The target, a bacterial YdhG-like domain-containing protein: MDRSPRGAASKSRNDGGGASAKIRAYMASLPPESRAALQKLRADVKAAAPGAVESFSYGIPGFRLDGRLLVWCAAWKRHTSLYPITPALLRAHRVNVAGYETSKGTIRFPRTSPIPSALVRRLVKARVSEVKTAKKARS

The starting binder, a nanobody: EVQLVESGGGLVQPGRSLTLSCAASGFTGDIIAMGWYRQAPGKQRELVAAIPYGDISYADSVKGRFTISRDNAKNSIYLQMNSLRPEDTALYYCAAEGGDPGQRQYWGQGTQVTVSS

The predicted pose of the binder on its target:
Amino acid sequence: MDRSPRGAASKSRNDGGGASAKIRAYMASLPPESRAALQKLRADVKAAAPGAVESFSYGIPGFRLDGRLLVWCAAWKRHTSLYPITPALLRAHRVNVAGYETSKGTIRFPRTSPIPSALVRRLVKARVSEVKTAKKARS
Amino acid sequence: EVQLVESGGGLVQPGRSLTLSCAASGFTGDIIAMGWYRQAPGKQRELVAAIPYGDISYADSVKGRFTISRDNAKNSIYLQMNSLRPEDTALYYCAAEGGDPGQRQYWGQGTQVTVSS
């Protein structure tokens, strides 16, 4: 039982079985088209970030790199989302994301269109660089 | 330093209501997710309600009874708990995730909710 008040990283709290089971249950609960879209998005994240570990937090699946949040990937009624996408990343990729809703640090891929794998992989690689350069575990 | 401070727990009778509050301070950037977890004696900690960005998620056992809300100007979240049951008895924790790449998930100390006749 983790009762720590200091917000320690939770990478080793439950073993990988706990996160995997929750992700499987989440995926199984989705309508087929939502499940397929989210599976595609997850595959693109894995391809762009091979060192990342899948996680489940705040009710949604995601990925962590070295215990830090990389992205969450979630299915909603009308879209599939990837977040966080920082303002710096949005600015750097402004042309490529212009056709998508990008409010509140989220990029939303409409259910009616295929997941844009090249864009997803580009954004995730940029996010990997952000996370790797952030070495401030104690400052 | 990052702090999450919960308040609003207490002892109430079944069927009554409580509102929990959590105030966040010390983050160097945006807070990109906040949520409530609970841990009953002898059980694992479980999600109750969360706002990972603007989308809300609830545990099945609390849907229709609990409402989470967020006040971004105060970096605070609230949990309105209606129609409380003995099974809701637990230590309720606030959790938050910072958006700066160097930040991690942070937890409060918890506030006790006891529902007993």

At the site, target Y58 lay among binder A33, Y37, L47, A50 and several CDR3 residues. CDR2 faced target I60, W76 and Y83, while CDR3 also reached target R64, R68 and W72. All structures and binding outcomes here were computed predictions, not laboratory measurements. Numbering is sequential along each chain rather than by an antibody scheme. Each mutant was compared with its parent, the best design up to that point.

## Mutant 1: D55->M + A96->E

Binder D55 rested against target W76, and the A96 backbone hydrogen-bonded to target Y58. The mutant was predicted to be a far poorer binder than the parent. M55 still met W76, but the binder shifted, and positions 96 and 97 lost their backbone bonds to Y58. Glutamate may have crowded that spot, although neither edit was tested alone.

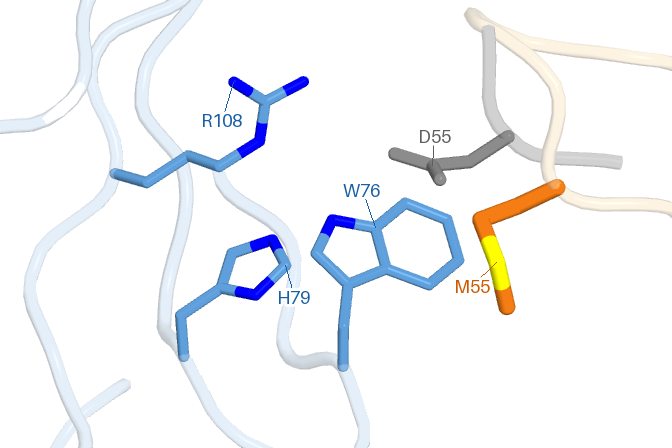
D55->M beside target W76, H79 and R108, with the old side chain gray, the new one orange and target residues blue. Dashes in these pictures mark polar contacts in a single prediction; the text counts only contacts that most of the models share.

## Mutant 2: P52->I

In CDR2, P52 touched target I60 and Y83, with a backbone hydrogen bond to the latter. Predicted association was favored over that of the parent, and the edit was kept. I52 reached target Y58 and W72 as well, and binder D55 gained a hydrogen bond to Y83. The branched hydrocarbon probably filled this largely aromatic hollow better than proline.

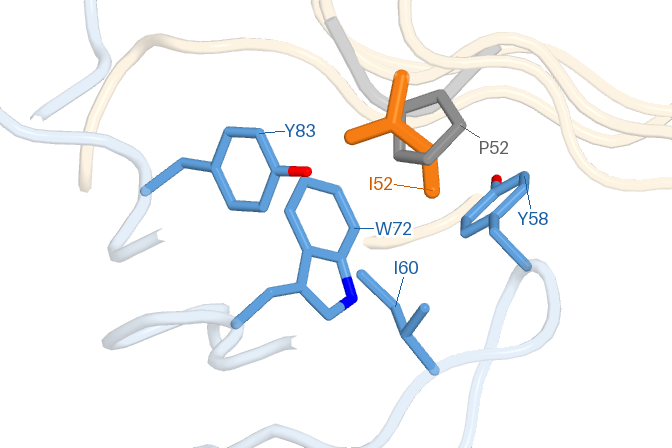
P52->I among target Y58, I60, W72 and Y83.

## Mutant 3: Q105->W

In CDR3, Q105 lay against target Y58 and hydrogen-bonded to it. The edit was expected to lower affinity. Yet W105 kept both interactions and added contacts with target S12, D15, S57 and R64. The contacts did not explain the loss, a reminder that touching more need not help.

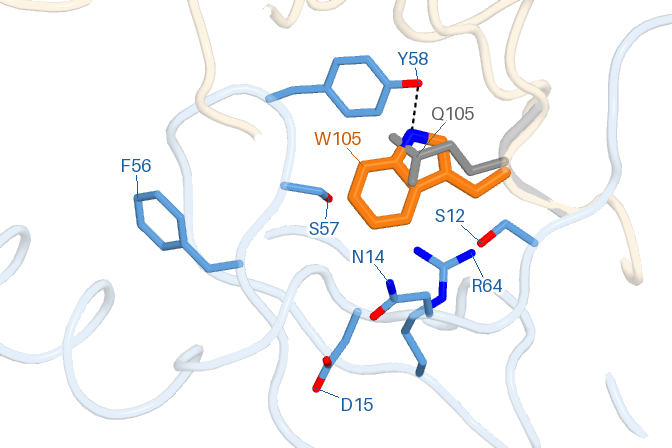
Q105->W near target S12, D15, S57, Y58 and R64.

## Mutant 4: Q105->T

Threonine shortened the same binder side chain beside target Y58. The modelled effect on binding was neutral. T105 only grazed Y58, but the binder repositioned and its E97 gained a hydrogen bond to that tyrosine, perhaps compensating.

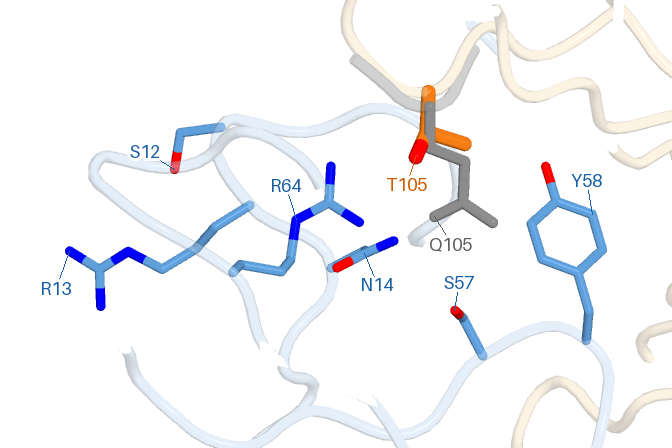
Q105->T near target S57, Y58 and R64.

## Mutant 5: Y53->L + D55->E

Binder Y53 leaned on target Y83, K104 and G105, while D55 touched target W76, hydrogen-bonded to Y83 and formed a salt bridge with R108. The pair left predicted binding about the same. L53 covered target Y83, P84 and G105, and E55 kept the W76 contact and salt bridge, so similar chemistry apparently sufficed.

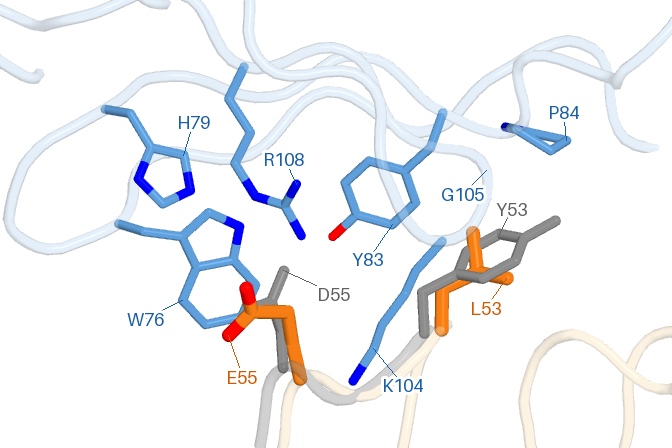
Y53->L + D55->E with target W76, Y83, P84, G105 and R108.

## Mutant 6: G35->Y + Y53->F

G35 in CDR1 just brushed target Y58, and binder Y53 met target Y83, K104 and G105. This mutant was predicted to bind far worse than the parent. It could not be placed reliably on the target. Lack of room for a ring at 35 seemed a likelier cause than the hydroxyl lost at 53, but the edits were not separated.

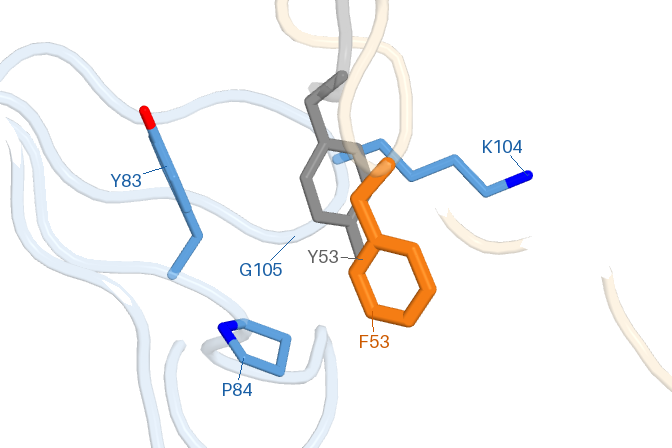
Y53->F with target Y83, P84, K104 and G105.

## Mutant 7: Q105->E

The binder amide that hydrogen-bonded to target Y58 became an acid. Computed association was on par with the parent's. E105 preserved both the bond and the packing, suggesting that a negative charge was tolerable there.

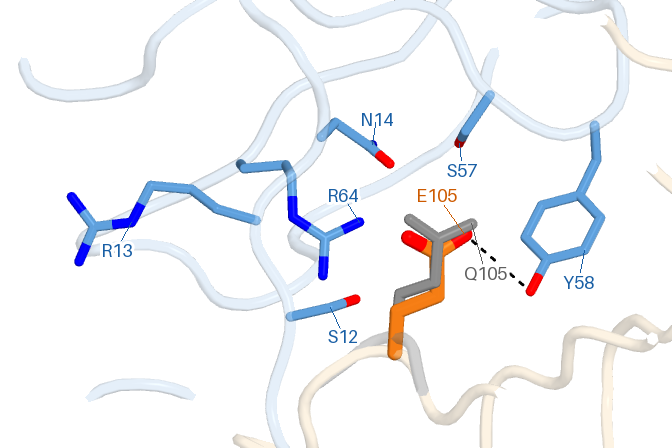
Q105->E beside target S57, Y58 and R64.

## Mutant 8: R104->Y + Y106->I

In CDR3, R104 sat against the likewise positive target R68, and Y106 hardly reached target K11. The edits were expected to leave affinity intact. Y104 touched target G67 and hydrogen-bonded to R68, while I106 found no lasting partner. Either the charge repulsion mattered little or the edits offset each other.

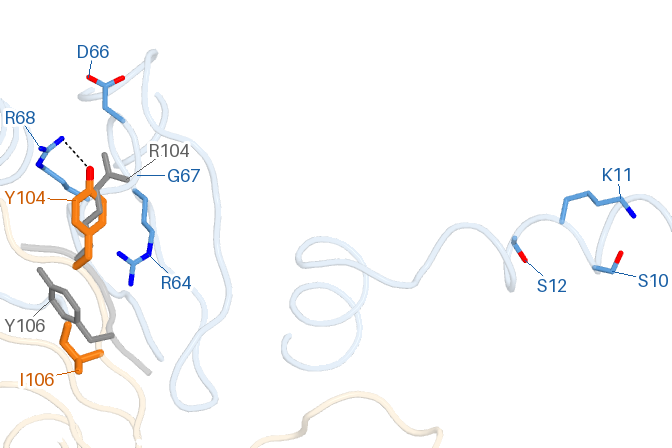
R104->Y + Y106->I near target K11, G67 and R68.

## Mutant 9: S57->N + Q105->M

Binder S57 in CDR2 only skimmed target Y58 and W76, while Q105 hydrogen-bonded to Y58. The predicted effect was favorable, and both edits joined I52 in the parent. N57 bonded to the backbone of target Y58 and G59 and rested on W76, and binder D55 gained a bond to target S81. M105 lay against Y58 without a hydrogen bond. Asparagine's longer polar reach and methionine's flexible, nonpolar chain could each have contributed.

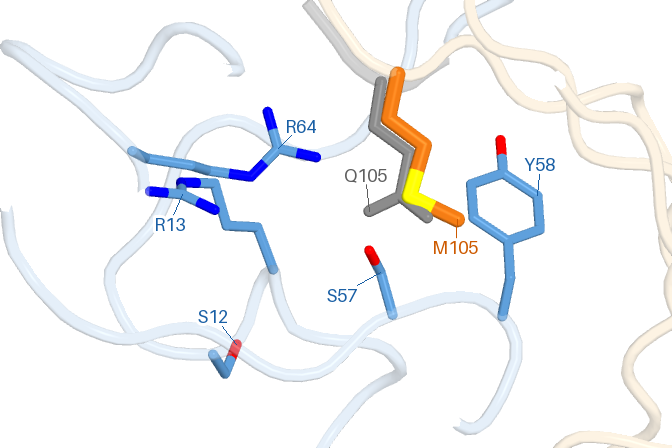
Q105->M beside target S57, Y58 and R64.

## Mutant 10: E97->F + M105->I

Binder E97 contacted target Y58, L69 and W72, bonded to Y58 through its backbone and paired with R64. Binder M105 also touched Y58. The edits greatly weakened modelled binding. The new residues kept the packing, but the binder moved, and the salt bridge and backbone bond disappeared. Nonpolar contact may have been a poor substitute, though branching at 105 could also have hurt.

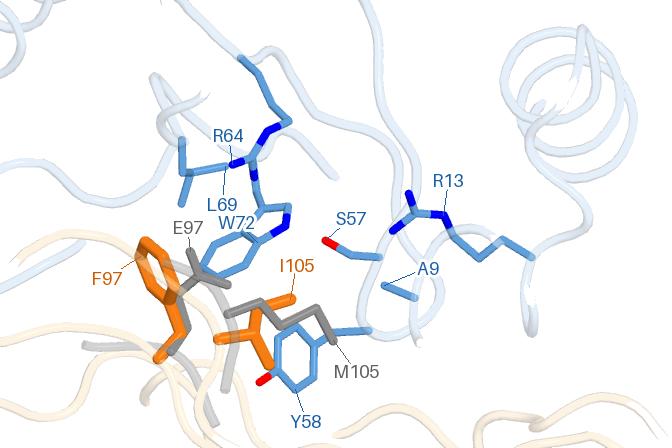
E97->F + M105->I with target Y58, R64, L69 and W72.

## Mutant 11: D55->V

Binder D55 now hydrogen-bonded to target W76, S81 and Y83 and paired with R108. The mutant was predicted to bind about as well as the parent. V55 retained only packing against W76, while CDR3 gained contacts with target D66, R68 and L69. The polar network may have been worth little more than the cost of stripping water from aspartate.

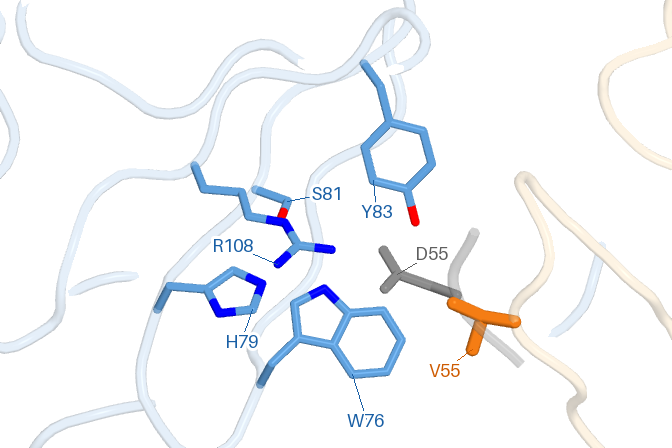
D55->V with target W76, S81, Y83 and R108.

## Mutant 12: Y53->L + E97->D

Binder Y53 covered target Y83, P84, K104 and G105, and E97 spanned target Y58, R64, L69 and W72. Predicted association roughly matched the parent's. L53 lost K104, and the shorter D97 lost L69 and the R64 salt bridge but kept its backbone bond to Y58. The salt bridge therefore seemed dispensable.

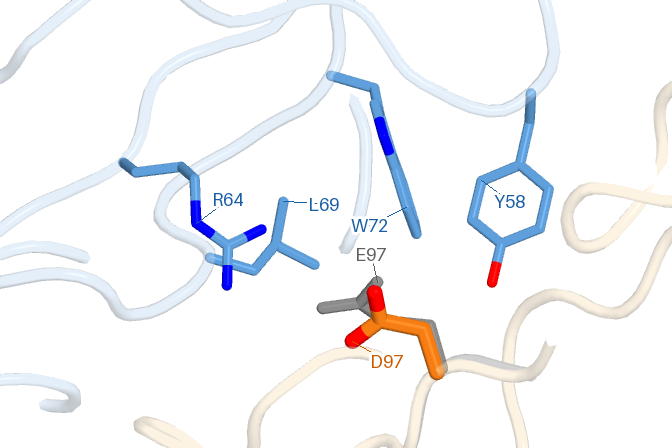
E97->D with target Y58, R64, L69 and W72.

## Mutant 13: A50->V + E97->D

A50 in CDR2 sat against target Y58, as did binder E97. These edits were expected to lower affinity sharply. V50 still touched Y58, but binder N57 lost its bond to that residue's backbone, and Y53 lost target P84. Since D97 had been tolerated alongside L53, suspicion fell on valine's extra bulk.

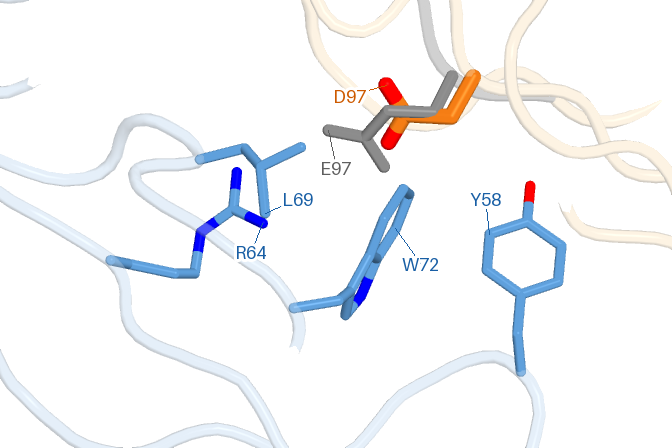
E97->D beside target Y58, R64, L69 and W72.

## Mutant 14: D55->Y + N57->Q

Binder D55 engaged target W76, S81, Y83 and R108, and N57 held the backbone of target Y58 and G59. The computed effect on binding was neutral. Y55 lay against target W76 and H79, hydrogen-bonding to the histidine, while Q57 kept the G59 bond. Aromatic packing may have balanced the lost polar contacts.

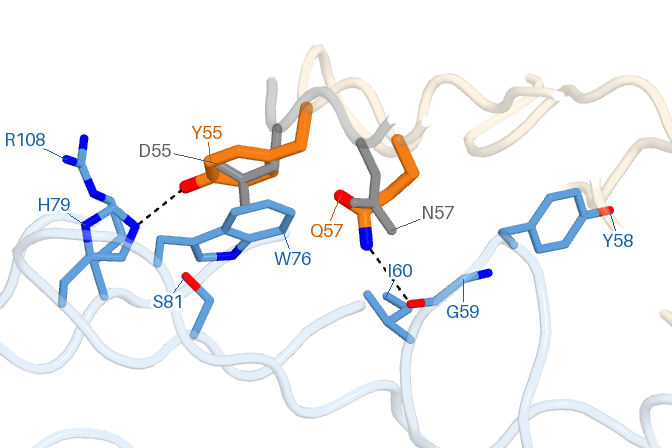
D55->Y + N57->Q with target Y58, G59, W76 and H79.

## Mutant 15: P101->R + G102->D

In CDR3, P101 touched target A134, and G102 grazed target R68. The pair improved predicted binding and was carried forward. Neither new residue made a persistent target contact, so direct interactions did not explain the gain. Replacing proline and glycine may have changed the loop's preferred shape.

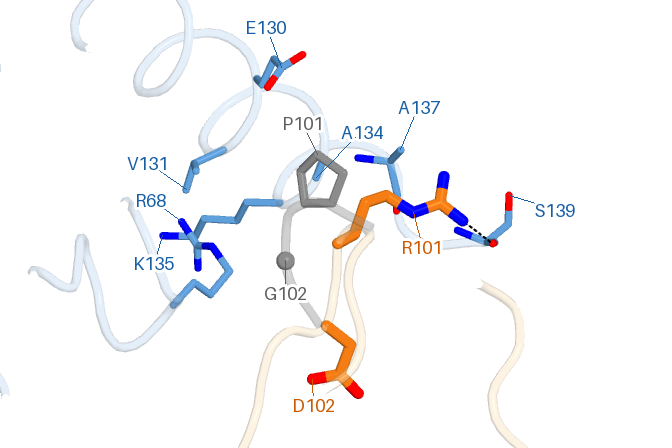
P101->R + G102->D with target R68, E130, V131 and A134.

## Mutant 16: Y53->W + M105->L

Binder Y53 rested on target Y83, P84 and G105, while M105 now stretched along target N14, D15, S57 and Y58. The prediction was a much poorer binder than the parent. W53 gained a hydrogen bond to the target G105 backbone, but the binder shifted and L105 kept only Y58. The larger ring, the branched leucine or both may have spoiled the fit.

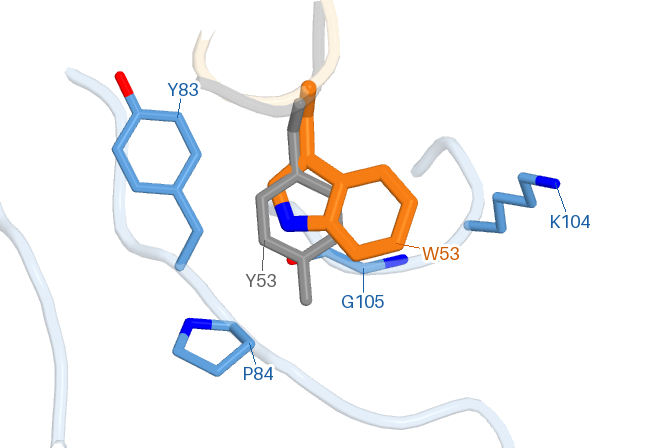
Y53->W with target Y83, P84, K104 and G105.

## Mutant 17: G35->R + D55->I

Binder G35 lay at the edge of target Y58, and D55 bonded to target W76, H79, S81, Y83 and R108. Modelled association was strongly disfavored relative to the parent, and no reliable arrangement of the complex emerged. Position 55 had accepted valine, so the long, charged arginine at 35 was the likelier cause.

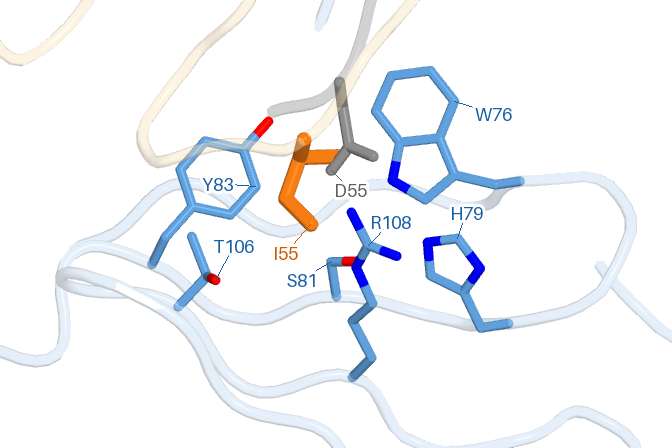
D55->I with target W76, H79, S81, Y83 and R108.

## Mutant 18: R104->Y

Binder R104 now sat near another positive residue, target K11. The edit was expected to leave affinity about unchanged. Y104 settled against target K11, S12 and R13, but neither this packing nor relief of the repulsion seemed to count for much.

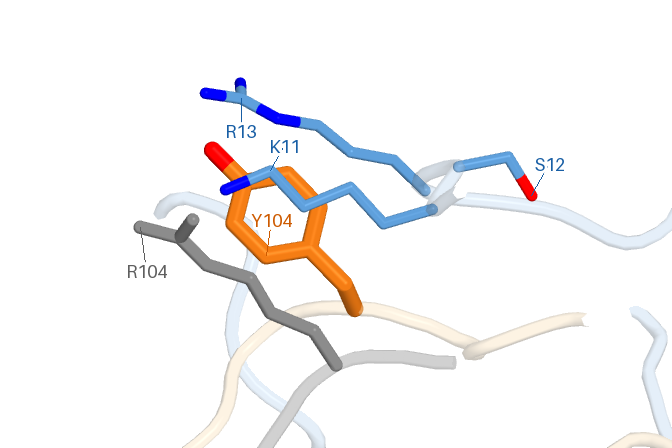
R104->Y beside target K11, S12 and R13.

## The best design and what the target wants

The best design overall: EVQLVESGGGLVQPGRSLTLSCAASGFTGDIIAMGWYRQAPGKQRELVAAIIYGDINYADSVKGRFTISRDNAKNSIYLQMNSLRPEDTALYYCAAEGGDRDQRMYWGQGTQVTVSS

It carried P52->I + S57->N + P101->R + G102->D + Q105->M and was predicted to bind far better than the start, with a confidently modelled interface.

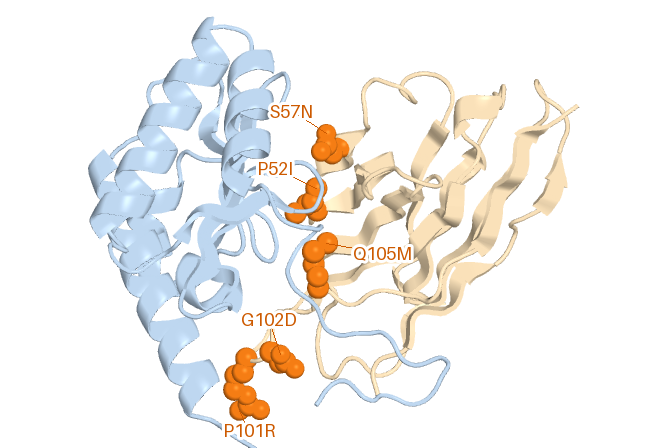
The final complex, with the target pale blue, the binder pale orange and side chains that differ from the start as orange spheres.

The predictions favored a close fit around target Y58, formed by binder A33, Y37, L47 and A50 and backbone hydrogen bonds from positions 96 and 97. Hydrophobic isoleucine at 52, bridging target Y58, I60, W72 and Y83, was the only gain traced to a single edit. Asparagine at 57, bonding to the target backbone, was favored together with flexible methionine at 105. Binder R101 and D102 also helped as a pair, for unclear reasons.

Elsewhere the predictions allowed more freedom. Binder position 55 accepted acidic, aliphatic or aromatic residues that kept contact with target W76. Position 53 took tyrosine or leucine, 97 either acid, and 104 arginine or tyrosine.

They argued against tryptophan at 105 and, on the evidence of paired edits only, against E97->F + M105->I and Y53->W + M105->L. Above all, they favored keeping binder G35, A50 and A96 small: every mutant that enlarged one of these neighbors of target Y58, always alongside another edit, was predicted to bind far worse.